Scientist: A lysine stands beside a hydrophobic patch on our target, a DUF7226 domain-containing protein from Bacteroidales.

The target sequence is MDSIQVVKEPELPFPQADSFERVINLCELLKQKGFICKDDITQNYDFDHRQTDYYSNAAKYLGLVEVVRENQQIGCILTRNGSRIFNLPIIERQLEFVKLILAHTAFQNTLKLYFDKGNVPTKGEVVEIMKSAKLYNIDSEQTYKRRASTVISWINWILELIE

The starting 68-residue minibinder is MLTEEERKKLTEKYKKLLIQFYKSSGELSDEGLKLLKIVVDKYVMKVFEEEGYSKEDFEEFFEYLKKQ

This is the structural model for those sequences.
Amino acid sequence: MDSIQVVKEPELPFPQADSFERVINLCELLKQKGFICKDDITQNYDFDHRQTDYYSNAAKYLGLVEVVRENQQIGCILTRNGSRIFNLPIIERQLEFVKLILAHTAFQNTLKLYFDKGNVPTKGEVVEIMKSAKLYNIDSEQTYKRRASTVISWINWILELIE
Amino acid sequence: MLTEEERKKLTEKYKKLLIQFYKSSGELSDEGLKLLKIVVDKYVMKVFEEEGYSKEDFEEFFEYLKKQ
Repeated sequence: MDSIQVVKEPELPFPQADSFERVINLCELLKQKGFICKDDITQNYDFDHRQTDYYSNAAKYLGLVEVVRENQQIGCILTRNGSRIFNLPIIERQLEFVKLILAHTAFQNTLKLYFDKGNVPTKGEVVEIMKSAKLYNIDSEQTYKRRASTVISWINWILELIE
Repeated sequence: MLTEEERKKLTEKYKKLLIQFYKSSGELSDEGLKLLKIVVDKYVMKVFEEEGYSKEDFEEFFEYLKKQ
């Protein structure tokens, strides 16, 4: 019988965004501004265009942001769930981020391994976890290694929350 | 030290917040729910300690949540 995961990985690019704080900051900016075109996001964070795509895709992966077209410009807005979360008191908001992160098998299993071994998993251990998670459109070892950095970074963000 | 009234008020606020959070957790896997509960417990304990609550206050509060 084929394995059926309780939590399915979405058919969205797996995040490559090694600063969870910047994902949060993007959403905070969108809360203030509503719609922001991608060029303005790039200028606000002193990104190049690839970094803008990485962080907007990470926010989209978590269901916080959607990419839309307004006045012939491509940009971002908060989703309904993103707006709800960013109106919560800080304690509730941080816990919603943990819930969003842990809904994804690669992050869930990496945190489990942390608690099992008592140390943050190595990049190699995270790559093995990611390979078993049936991630969308990843098929090279180098891509696994690059995205494992994001898994480790977001797990560290959770761990810093609870010290 | 917090007065008894201040402690009771803050404890009730946190109980209400956490009850609402657990009810809104959505449909995580059983493993995801276990991990989430670990993180929530540690974070709330840290917040309680920073605000001057005792471990006994936290343990009483946590037992209340288990009975929900």

Colleague: That lysine is target K99. All structures and binding effects here are predicted from modelled interfaces, not measured.

Scientist: Is the binder edit F21L an upgrade?

Colleague: Yes, a large predicted upgrade. Leucine keeps phenylalanine's contact with target L95, adds target E96 and makes a backbone hydrogen bond to target K99, which binder L28 now touches. The smaller side chain probably fits helix 1 better. This mutant becomes the working design.

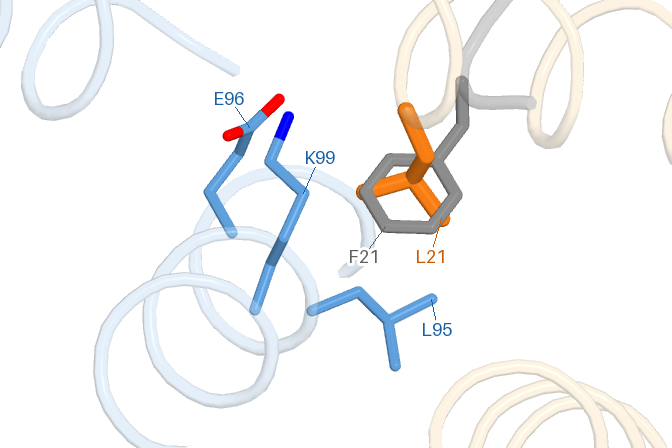
F21L is shown near target L95, E96 and K99, with the old side chain gray, the new orange and target residues blue. The close-ups each come from a single predicted structure, whose polar contacts are dashed; the text follows the consensus of the predictions, so the two can differ.

Scientist: Is S29N a gain, a loss or neutral?

Colleague: Neutral, as predicted. Either small polar side chain hydrogen-bonds from the binder's loop to target Q108. The working design stands.

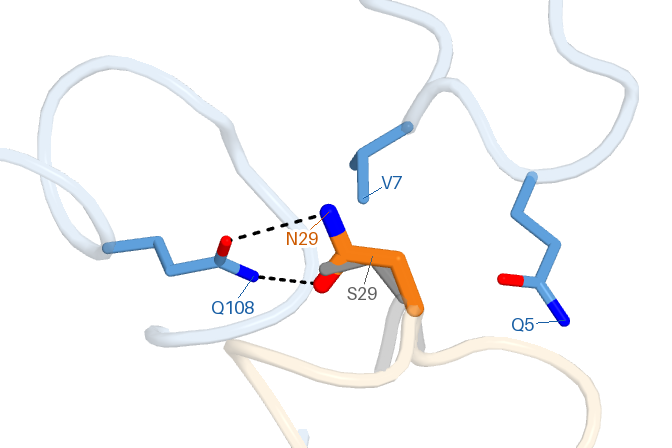
S29N is shown with target Q5, V7 and Q108.

Scientist: Is L21H+S24E+I38P favourable or unfavourable?

Colleague: Strongly unfavourable in the prediction. The old residues meet target L95, E96, K99 and F115, but the mutant cannot be placed reliably, so its contacts are unknown. Proline may disrupt helix 2, though no edit is isolated.

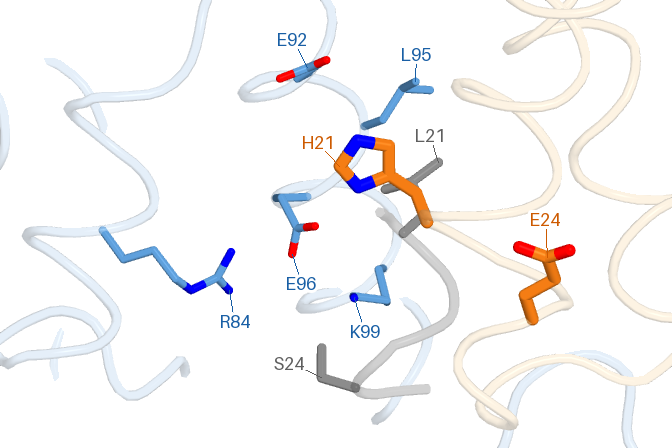
L21H and S24E appear with target E92, L95, E96 and K99.

Scientist: Suppose I claim S24T+S25N+L35A binds better. Do you agree?

Colleague: I disagree; it is expected to bind far worse. In the binder's loop, position 24 loses its hydrogen bond to target K99, and 25 loses its faint contact. On helix 2, alanine touches target L111 and F115, whereas leucine spans target Q108, K112 and F115. Either region could be responsible.

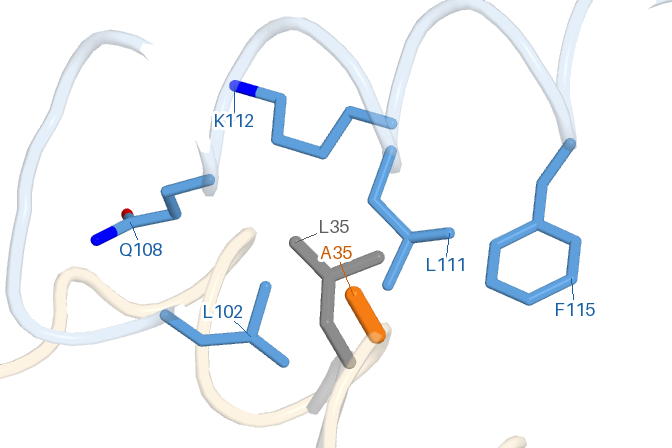
L35A appears with target Q108, L111, K112 and F115.

Scientist: How does S29N+K37E+V44L alter the interaction?

Colleague: The predicted interaction is enhanced, making this the working design. Binder N29 keeps the bond to target Q108, position 37 still has no lasting contact, and binder L44 just grazes target I91. Since S29N alone is neutral, the helix 2 edits probably contribute, but the contacts don't explain how.

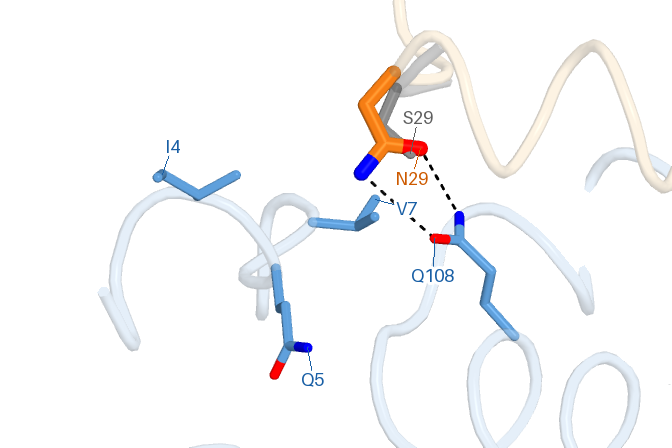
S29N is drawn with target I4, Q5, V7 and Q108.

Scientist: Should I expect E27P+I38Y+V47T to leave binding intact, or change it?

Colleague: Expect a change for the worse. Binder positions 38 and 47 still meet target F115 and I91, respectively. Binder P27 brushes target Q5 instead of V7, and its neighbour L28 loses target L102. Proline may distort the loop, although the other edits could matter too.

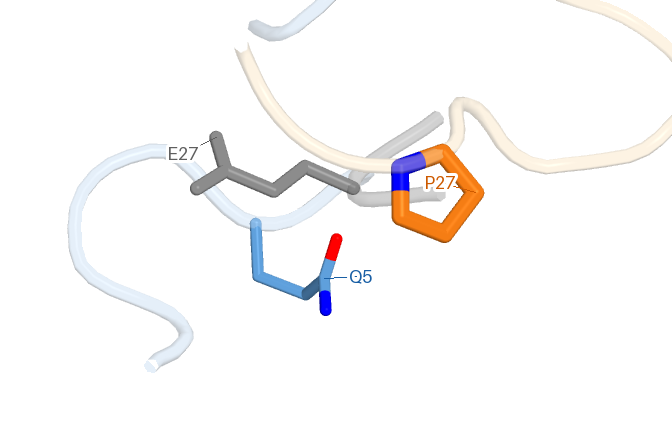
E27P is shown beside target Q5.

Scientist: Is L21A an upgrade over the working design?

Colleague: Yes, a computed upgrade, and it carries forward. Alanine gives up packing against target L95 and K99 but keeps the backbone hydrogen bond. Target K99 loses its bond to binder S24 and gains bonds to the backbones of binder Q20 and K23, while Q20 also reaches target E92. A small side chain plausibly lets the end of helix 1 settle around the lysine.

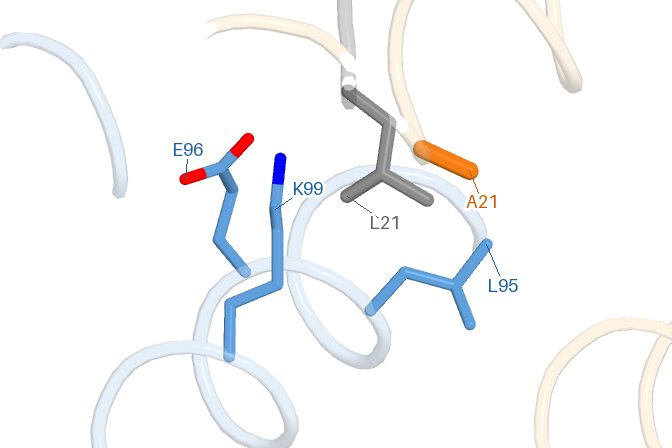
L21A appears with target L95, E96 and K99.

Scientist: How would you label G32R: gain, loss or neutral?

Colleague: A large predicted loss. This helix 2 glycine lightly touches target L102 and Q108. Arginine lies against Q108, but binder N29 loses its bond there, and binder L28 leaves target L102 and A103. The bulk seems to push the loop away.

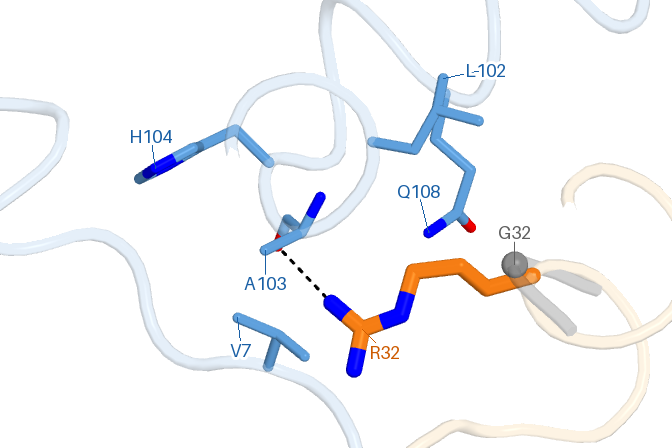
G32R is drawn with target L102, A103 and Q108.

Scientist: Would L28M be favourable or unfavourable?

Colleague: Unfavourable, by prediction. This loop residue keeps target L102 but trades target A103 for K99. Branched leucine may fill the spot better than flexible methionine.

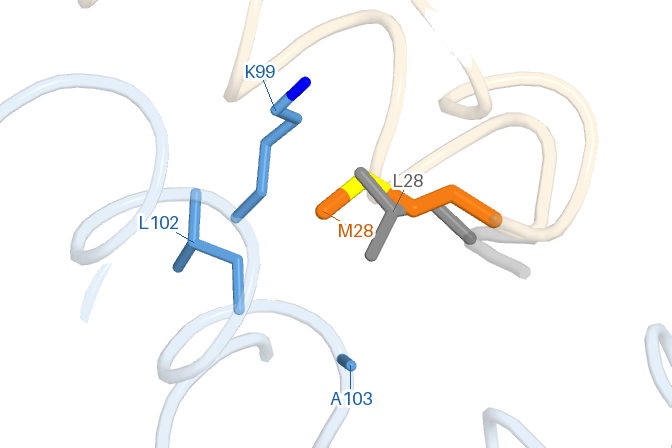
L28M is shown with target K99, L102 and A103.

Scientist: Agree or disagree: Q20L+A21F+I38E is a better binder.

Colleague: Disagree; modelled binding is far worse. Binder L20 packs against the target but loses glutamine's hydrogen bonds to target E96 and K99. Binder positions 21 and 23 also lose their bonds to the lysine, and binder E38 puts a charge against aromatic target F115. Each could contribute.

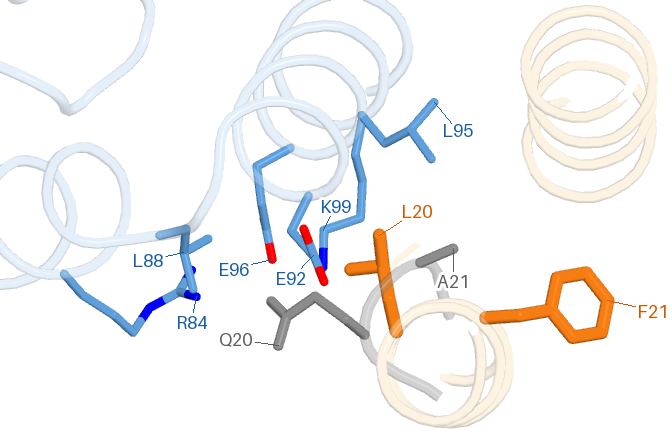
Q20L and A21F appear with target E92, L95, E96 and K99.

Scientist: What does E6Q+K15G+L17I do to the interaction?

Colleague: It leaves the predicted interaction essentially unaltered. On helix 1, positions 6 and 15 make no lasting target contact, and isoleucine at 17 meets target I91 and E92 as leucine does. These edits aren't kept.

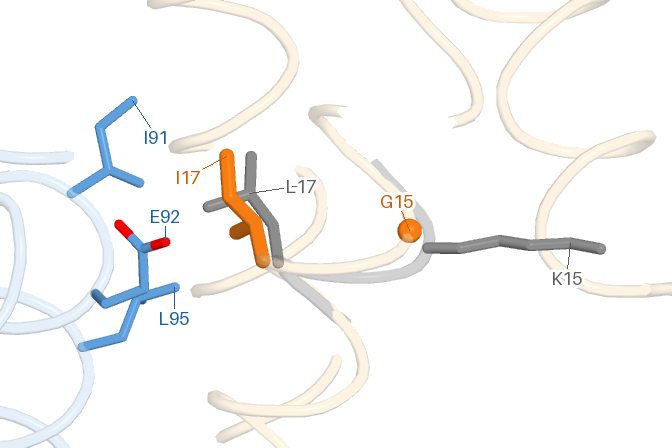
L17I and K15G are drawn with target I91, E92 and L95.

Scientist: Would V39I change binding or leave it intact?

Colleague: It is expected to leave it intact. This helix 2 valine rests on target V98 and I158, and isoleucine adds target L111, F115 and I162. The extra contacts bring no clear benefit, so valine stays.

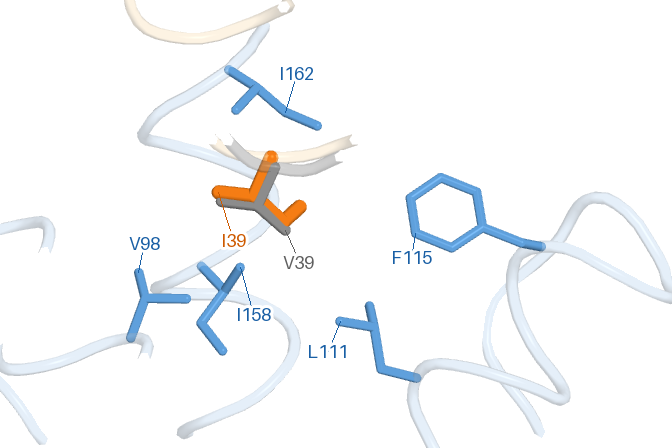
V39I appears with target V98, L111, F115, I158 and I162.

Scientist: Is A21W+Y22Q+K46L an upgrade?

Colleague: No, a large predicted downgrade. Binder positions 21 and 23 lose their backbone bonds to target K99, and 22 stops brushing it, although binder S24 regains its bond. Binder L46 touches target I162 in place of lysine's bond to the target E163 backbone. Tryptophan's bulk is a plausible cause, but isn't isolated.

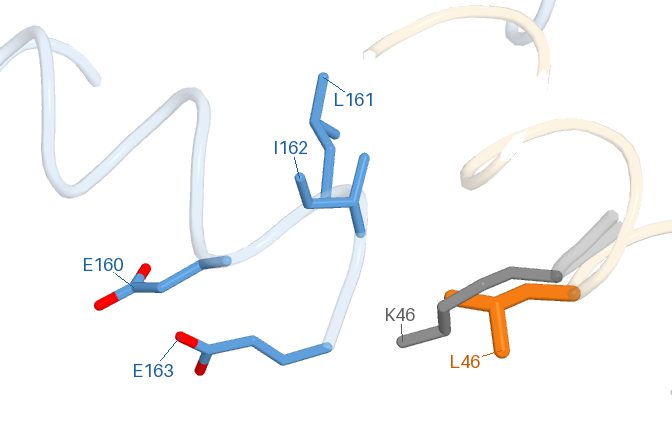
K46L is shown with target E160, L161, I162 and E163.

Scientist: Gain, loss or neutral for A21H+E31Y+K42I?

Colleague: A large computed loss, with the binder in a different pose. Its position 21 moves from target K99 to F115, 31 from target K112 to the patch around Q94, and 42 from target I162 to around L102. No single edit can be blamed.

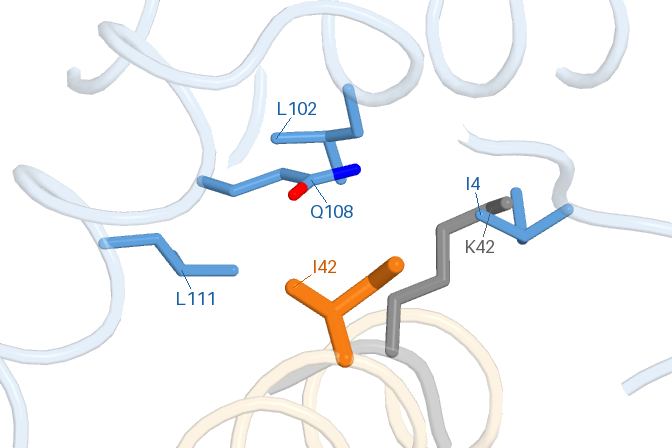
K42I appears with target I4, L102, Q108 and L111, with the old binder laid onto the new pose.

Scientist: Is L36F favourable or unfavourable?

Colleague: Neither; the prediction looks neutral. From helix 2, phenylalanine keeps target K99 and adds target L95 and V98, but binder Q20 loses its backbone bond to the lysine. These changes may cancel, and leucine stays.

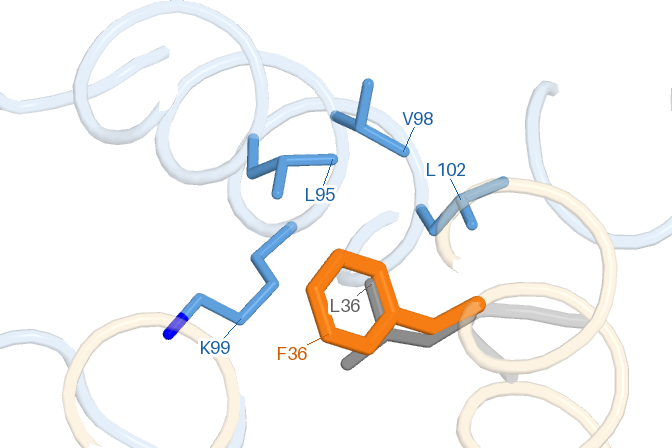
L36F is drawn with target L95, V98, K99 and L102.

Scientist: If I say N29Y binds better, do you agree?

Colleague: I disagree; predicted binding is far worse. Tyrosine lies against target Q5 and gives up the hydrogen bond to target Q108. It is probably too large to make the link that serine and asparagine both manage.

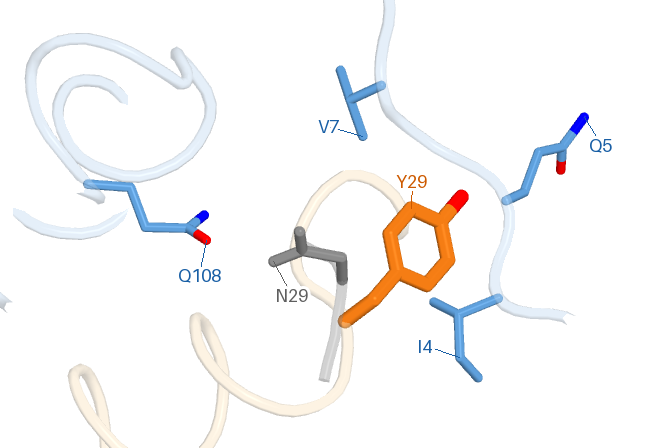
N29Y appears with target I4, Q5, V7 and Q108.

Scientist: Which design is best overall?

Colleague: The working design, F21A+S29N+K37E+V44L relative to the start. It is predicted to bind far better than the starting design, with a confidently modelled interface.

Its sequence is MLTEEERKKLTEKYKKLLIQAYKSSGELNDEGLKLLEIVVDKYLMKVFEEEGYSKEDFEEFFEYLKKQ

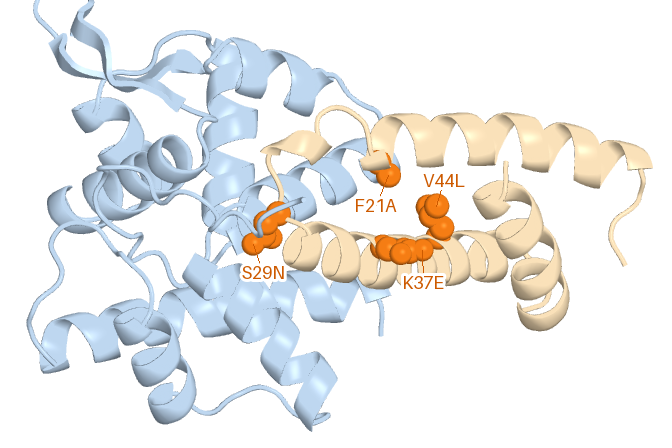
The final complex shows the target in pale blue, the binder in pale orange and side chains that differ from the start as orange spheres.

Scientist: So what does this target want from a binder?

Colleague: The predictions favour a small residue at binder position 21, alanine over leucine over phenylalanine, with the backbones of 20, 21 and 23 bonding to target K99. In the binder's loop, they favour leucine at 28 against target L102 and A103, and serine or asparagine at 29 for target Q108, with glycine nearby at 32.

Along helix 2, binder L35, L36, I38, V39, Y43 and V47 provide a largely hydrophobic face for the patch that includes target I91, L95, V98 and F115, while binder K46 bonds to the target's end. Larger side chains at 36 or 39 are tolerated without predicted gain. Avoid bulk at binder positions 21, 29 and 32. Prolines at 27 or 38, a charge at 38 and trimming L35 also look risky, though that evidence comes only from combined edits.